# Mutating a minibinder against an L7Ae family protein

The target is a bacterial protein of the ribosomal protein L7Ae family.

Target sequence: MSKGKHIPLRTCIGCGEKKPKRELLRIVRTEDNSISYDPKGKASGRGTYICPKKECLELAIKKKAFSYALKCEISRESLERLKEELEKEITRRGEMVV

Starting minibinder: DNEDENKVYLLIGFRLTNSKGEIEIYPLDIELDSPDDFSKKDIKETAEFAAQFYKEVHNAKEVKYYVKGVVKDKDLDEHKEEVEELLQ

This is the structural model for those sequences.
């Protein structure tokens, strides 16, 4: 009954701020070592979070935060695909703020 | 909300000394596949990498860290408060 008394907070790996989990973008490493954006938050695997802000995405990429948080090597191609996915979502959320 | 109740997190607290000598504390939570997902060596490497990251992003004079360890989702917020209090 009291399990829902806490709002789940997670730390943005880009800026270090605590935010409600639902406000963040989840990035997941699956068992096949694929790295991708997890829009529903339900994918199995290790996960990390960033703010839906270009600034936080750029910081995380520049400092290789996804690699250390997900404990895996990320190829240039995989990182570019991830960046493209996340930028689309950041843009989409900005457009929905109307 | 009863989602993620079986998930566990590596919790590391970072204590930054800013340019004015003031203390700032950042609890970092990293979602794990299982409780033994990170070895002691992996945890240390992760903490060291994150410490350098926090130092650069926040322009801190000094960064120290404390590894709380692996905590369950239901206890995560409570342990973050504990870490923040400890690092004051």
């Amino acid at each position: 009954m009291s399990k829902g008394k806490h709002i789940p907070l997670r730390t943005c790996i880009g800026c270090g701020e605590k935010k409600p989990k639902r406000e963040l973008l989840r990035i997941v490493r699956t068992e096949d070592n694929s790295i991708s954006y997890d829009p529903k938050g339900k994918a199995s695997g290790r996960g990390t979070y960033i703010c839906p802000k270009k600034e936080c995405l750029e910081l995380a990429i520049k400092k290789k935060a996804f690699s250390y948080a997900l404990k895996c090597e990320i190829s240039r191609e995989s990182l570019e695909r991830l960046k493209e996915e996340l930028e689309k979502e950041i843009t989409r959320r900005g457009e929905m703020v109307v | 909300d009863n989602e993620d109740e079986n998930k566990v997190y590596l919790l590391i607290g970072f204590r930054l000394t800013n340019s004015k000598g003031e203390i700032e504390i950042y609890p970092l939570d990293i979602e794990l596949d299982s409780p033994d997902d990170f070895s002691k060596k992996d945890i240390k490497e992760t903490a060291e990498f994150a410490a350098q990251f926090y130092k650069e992003v926040h322009n801190a004079k000094e960064v120290k860290y404390y590894v709380k360890g692996v905590v369950k989702d239901k206890d995560l917020d409570e342990h973050k408060e504990e870490v923040e209090e400890l690092l004051q």

Every structure described here, and every gain, loss or neutral effect, is a computational estimate rather than a measurement.

1. Problem: Do K7W and D33N make the starting design a weaker predicted binder? Solution: Yes, weaker. Both positions lie in binder loops. K7 sits near the like charge of target R26, while D33 forms a salt bridge with target R29, rests against G45 and R46, and hydrogen-bonds to the R46 backbone. The mutant has no reliable bound structure, so either the bulky tryptophan or the lost negative charge could be responsible. The start remains the best design so far.

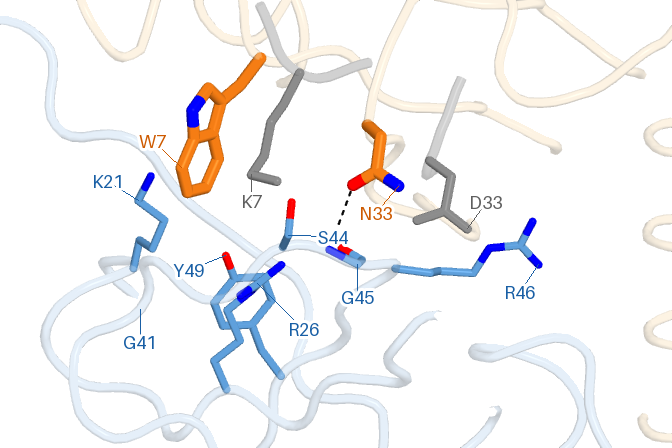
Binder mutations K7W and D33N near target R26, G45 and R46, with old side chains in gray, new ones in orange and target residues in blue. In every panel, a dashed line is a polar contact in that particular model; the discussion ignores those that don't recur across predictions.

2. Problem: Weaker or stronger in the prediction: the binder with D1E and H58F? Solution: Weaker. Binder loop residue D1 has no lasting contact with the target, but H58, in the first helix, hydrogen-bonds to the backbone of target C15. Phenylalanine cannot make that bond, which makes H58F the likelier cause, although the mutations come together and the mutant's placement is uncertain. Neither is kept.

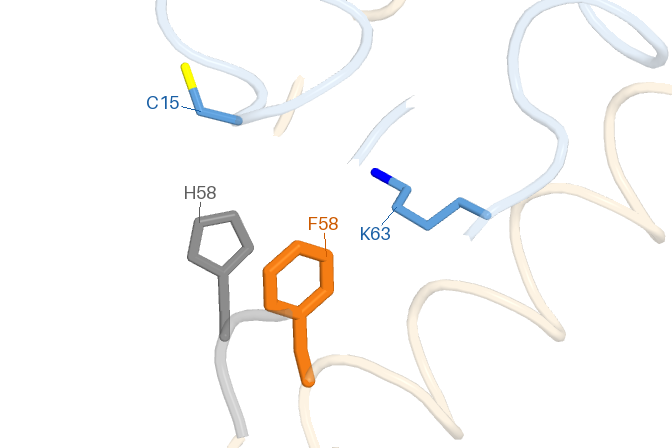
Binder mutation H58F with target C15 and K63.

3. Problem: Do K7W and D33W damage predicted binding? Solution: They do; binding is expected to suffer. Replacing binder K7 removes a like charge near target R26, but replacing D33 gives up the salt bridge to target R29. Two large rings may fit these polar surroundings poorly, though no dependable complex emerges to show it. K7W is also in the first mutant, so neither result isolates position 33. Both mutations are dropped.

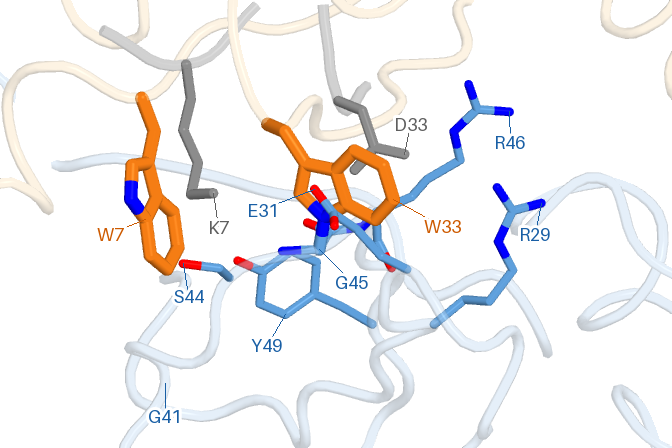
Binder mutations K7W and D33W near target R29, G45, R46 and Y49.

4. Problem: What is the verdict on E3R with D4A: a help, a hindrance or neither for predicted binding? Solution: Neither, really. In this binder loop, E3 has no steady partner, whereas R3 hydrogen-bonds to target S44. Meanwhile, A4 loses the salt bridge from D4 to target K21, and binder P27 stops touching target K18. The changes may cancel, or these contacts may matter little. The starting design stays.

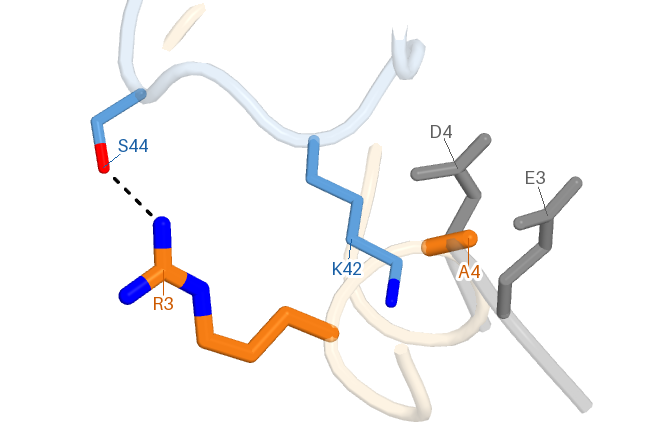
Binder mutations E3R and D4A with target K42 and S44, the old binder overlaid on the new pose.

5. Problem: Should we expect I30E and K80F to leave binding intact, or change it? Solution: Expect a change for the worse. I30, on the binder's second strand, lies against target A69, while K80, in its second helix, only grazes target L9, R10, T11 and K18. Putting a charge against a nonpolar alanine is plausibly costly, but the mutant cannot be placed with confidence, and K80F may contribute. The pair is set aside.

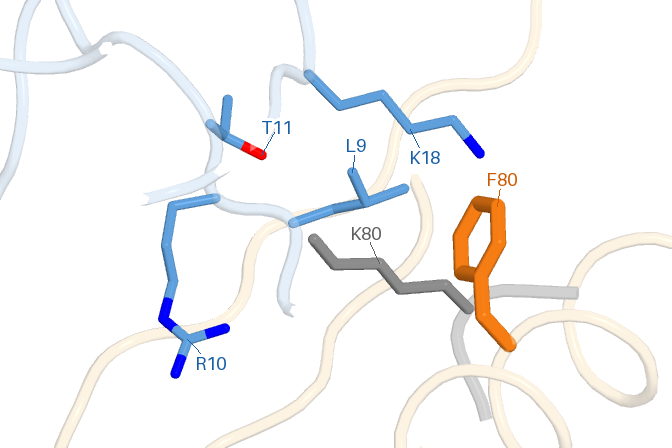
Binder mutation K80F with target L9, R10, T11 and K18.

6. Problem: Does E31M make this a weaker predicted binder? Solution: Yes, weaker. Binder E31, on the second strand, forms a salt bridge with target R26, hydrogen-bonds to Y49 and sits against G47. Methionine has a similar reach but no carboxylate. The mutant's binding mode is unresolved, yet this single mutation suggests that the site needs glutamate's polar chemistry as well as its length. E31 stays.

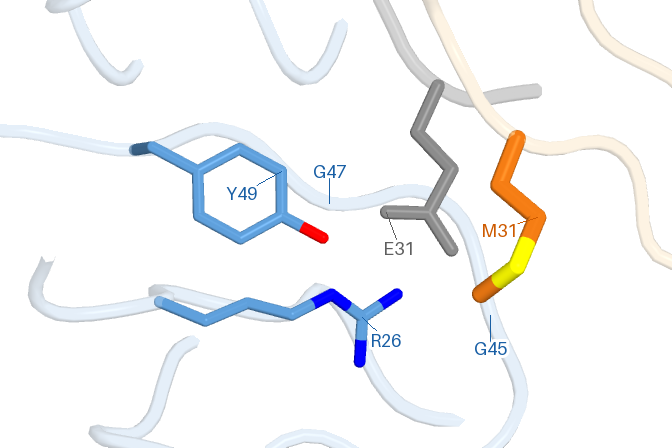
Binder mutation E31M with target R26, G45, G47 and Y49.

7. Problem: Weaker or stronger, as modelled: the binder with L28A and V57L? Solution: Weaker. Binder L28, on the second strand, touches target T11, and V57, in the first helix, touches target L59. Alanine may leave a gap, or the larger leucine may crowd its neighbors. Without a trustworthy structure or separate mutants, these explanations cannot be told apart. Neither mutation goes forward.

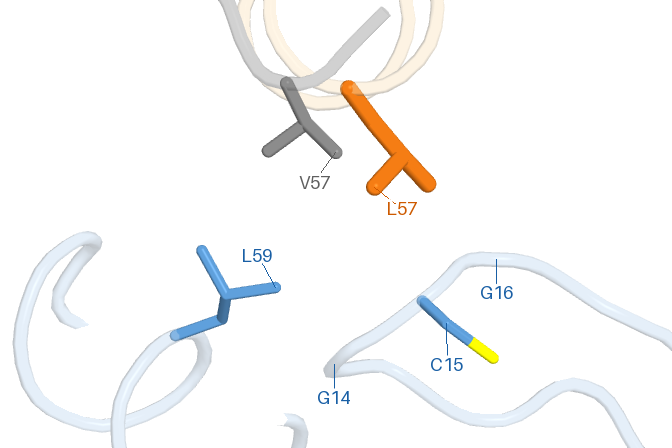
Binder mutation V57L with target G14, C15, G16 and L59.

8. Problem: Does A50F damage predicted binding? Solution: It doesn't; predicted binding improves greatly. In the binder's first helix, A50 touches only target Y68, whereas F50 reaches A65 as well. The ring probably fills nonpolar space that a methyl group leaves empty. Elsewhere, binder L28 gains contact with target I13, Y26 with target E17, and K7 with the target G45 backbone. The gain comes even though binder E31 loses its hydrogen bond to target Y49, and D33 loses its packing and backbone hydrogen bond with target R46. This mutant becomes the best design so far.

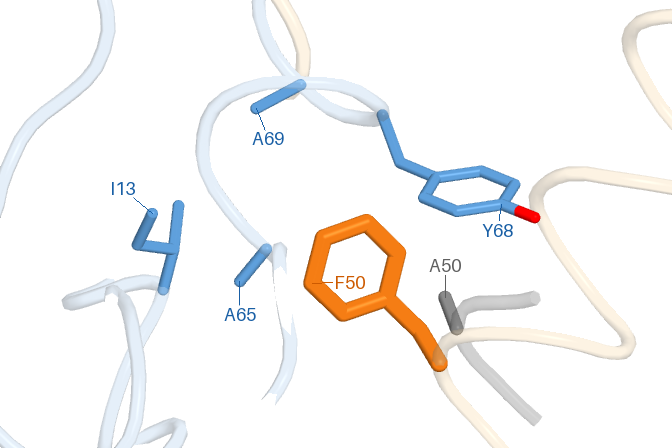
Binder mutation A50F with target I13, A65, Y68 and A69.

9. Problem: Should we expect adding E56L to leave binding intact, or change it? Solution: Expect it to stay intact. Binder E56, in the first helix, forms a salt bridge with target K63. Leucine leans against that lysine instead, as binder F49 now does, while binder K7 and D77 lose hydrogen bonds to the target backbone. Packing along lysine's hydrocarbon chain may make up for the lost charge pair. E56L is not kept.

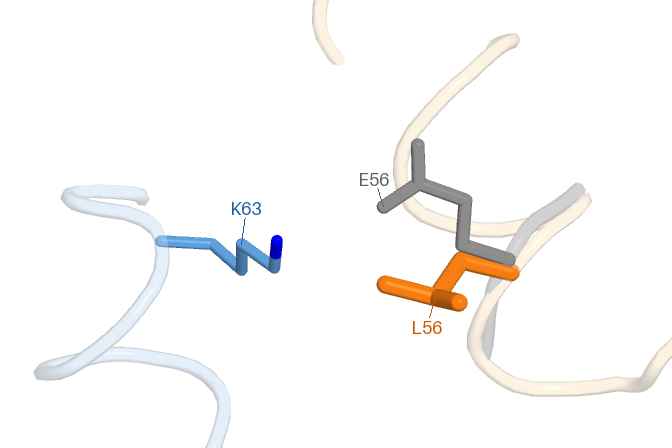
Binder mutation E56L with target K63.

10. Problem: Do E24K and Y26I make this a weaker predicted binder? Solution: No, a stronger one. On the binder's second strand, E24 has no steady partner, but K24 forms a salt bridge with target E17. Binder I26 keeps the tyrosine's contact with target G16 and gives up the one with E17, while binder K7 and Y54 also shed contacts. The charge reversal is an appealing explanation, though neither mutation is tested alone. Both join A50F in the best design so far.

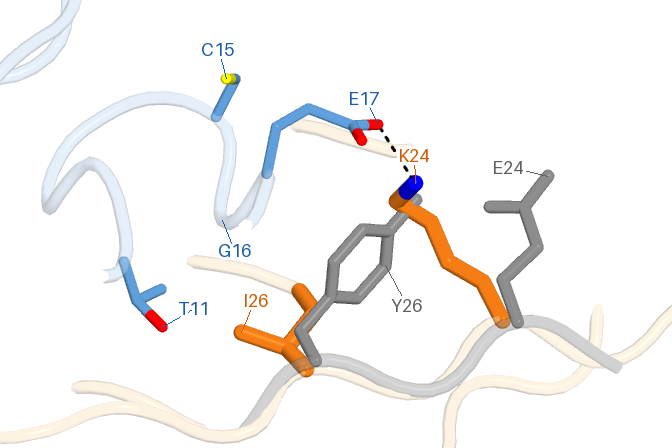
Binder mutations E24K and Y26I with target T11, C15, G16 and E17.

11. Problem: Weaker or stronger in the prediction: the binder with E31P and E56R? Solution: Weaker. In the best design so far, binder E31 pairs with target R26 and hydrogen-bonds to Y49 and the G47 backbone. Proline loses these bonds, although it lies against target R46 and G47 and its backbone hydrogen-bonds to R46. Binder R56 turns the salt bridge with target K63 into a meeting of like charges, and binder Y9 loses its packing with target R10. Either mutation could hurt, and the earlier E31M result supports a cost at position 31. Both are dropped.

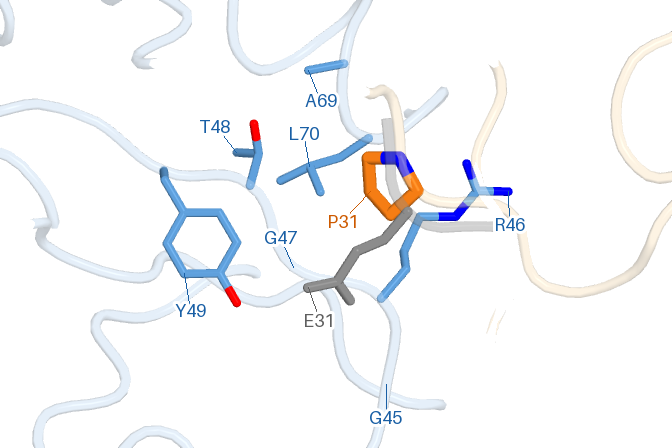
Binder mutation E31P with target residues including R46, G47 and Y49.

12. Problem: Do L28K and F53Q damage predicted binding? Solution: They do; binding is expected to suffer severely. Binder strand residue L28 sits against target T11 and I13, and F53, in the first helix, nestles among target G14, L59, K63 and A65. Charged or polar replacements probably suit this largely nonpolar packing badly. No convincing bound arrangement is found, and the blame cannot be divided. Neither mutation is kept.

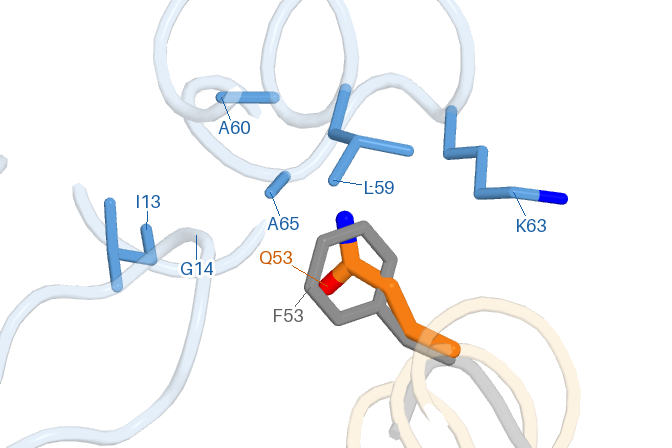
Binder mutation F53Q, overlaid on the earlier design's pose, near target I13, G14, L59, K63 and A65.

13. Problem: What is the verdict on K80R: a help, a hindrance or neither for predicted binding? Solution: Neither, really. Binder K80, in the second helix, now hydrogen-bonds to target T11. Arginine instead bonds to the backbone of target L9 and touches L9 and K18, but also approaches the positive charge of target R10. Binder D29 loses a hydrogen bond to target T11, among other shifts. Gains and costs appear to balance, and K80 stays.

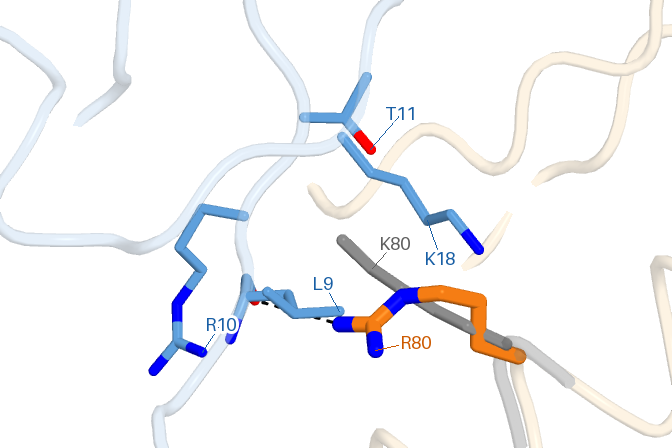
Binder mutation K80R with target L9, R10, T11 and K18.

14. Problem: Should we expect L32A to leave binding intact, or change it? Solution: Expect a change for the better. This residue on the binder's second strand only brushes target R46 before, and G45 and R46 after, so its own contacts do not explain the gain. Next to it, binder I30 now meets target R46, and E31 trades its earlier hydrogen bond with target G47 for one between their backbones. Binder P27 also gains contact with target K18, while L28 loses target T11 and D33 loses a salt bridge to target R46. A smaller side chain may let the strand settle more snugly. L32A joins the best design so far.

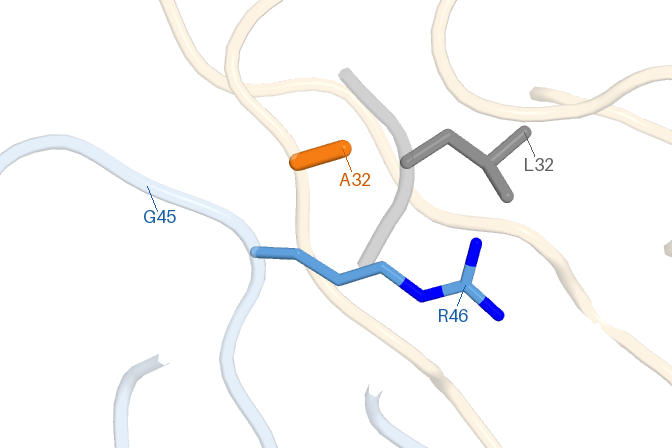
Binder mutation L32A with target G45 and R46.

15. Problem: Does D37P make this a weaker predicted binder? Solution: No, predicted binding is about the same. The backbone of binder loop residue D37 hydrogen-bonds to target R46, whereas proline makes no lasting contact. That bond seems dispensable, perhaps because binder I30, F38 and D42 also engage this arginine. The mutation is not carried forward.

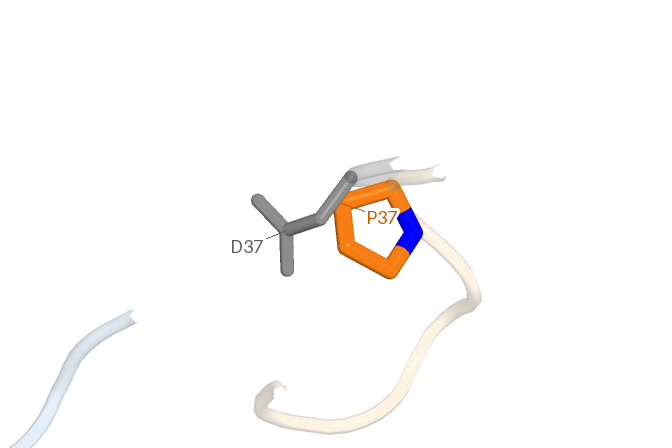
Binder mutation D37P, with no target residue near enough to be drawn.

16. Problem: Weaker or stronger, as modelled: the binder with V57K? Solution: Neither. In the binder's first helix, V57 rests on target L59, and lysine keeps that contact while also reaching target C15. Its long hydrocarbon chain may stand in for valine, with the charged tip left in water. V57 is retained.

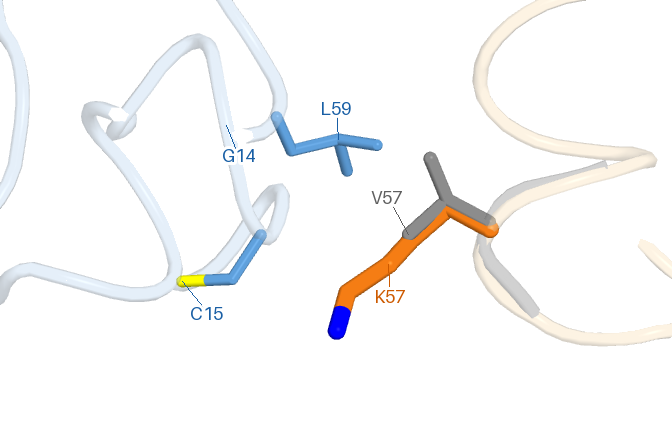
Binder mutation V57K with target G14, C15 and L59.

The best design overall carries E24K, Y26I, L32A and A50F. It is predicted to bind far better than the start, with a confidently modelled interface.

Final minibinder: DNEDENKVYLLIGFRLTNSKGEIKIIPLDIEADSPDDFSKKDIKETAEFFAQFYKEVHNAKEVKYYVKGVVKDKDLDEHKEEVEELLQ

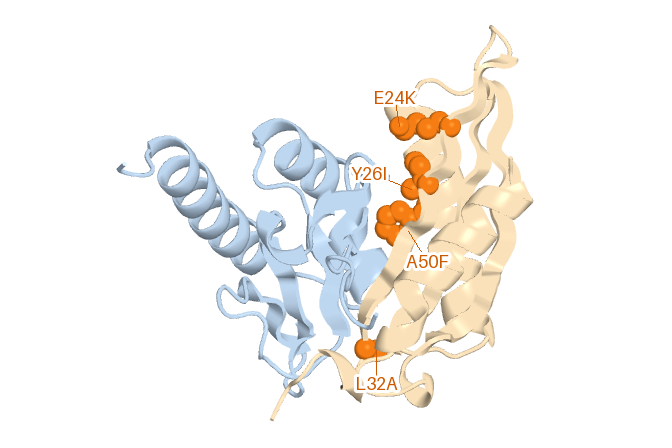
The final complex, with the target in pale blue, the binder in pale orange and the side chains that differ from the start as orange spheres.

What does this target want from a binder? The predictions favor hydrophobic packing from the first helix and second strand. The clearest preference is for phenylalanine over alanine at binder position 50, against target A65, Y68 and A69. They also favor keeping binder L28, I30 and F53 nonpolar, though that evidence comes from paired mutations.

Around this packing, the predictions favor glutamate at binder position 31, facing target R26 and Y49, with a small residue at 32. Lysine at 24, opposite target E17, is favored together with isoleucine at 26. Binder D33 and H58, which hydrogen-bond to the target backbone, are prudent to keep, although neither is changed alone.

The changes to avoid are those that remove the binder's E31 carboxylate or put polar groups into the hydrophobic contacts, and possibly tryptophan at 7 or a positive charge at 56, beside target K63. There is more freedom elsewhere: E3R with D4A, D37P, E56L, V57K and K80R all rearrange contacts while leaving predicted binding about where it was.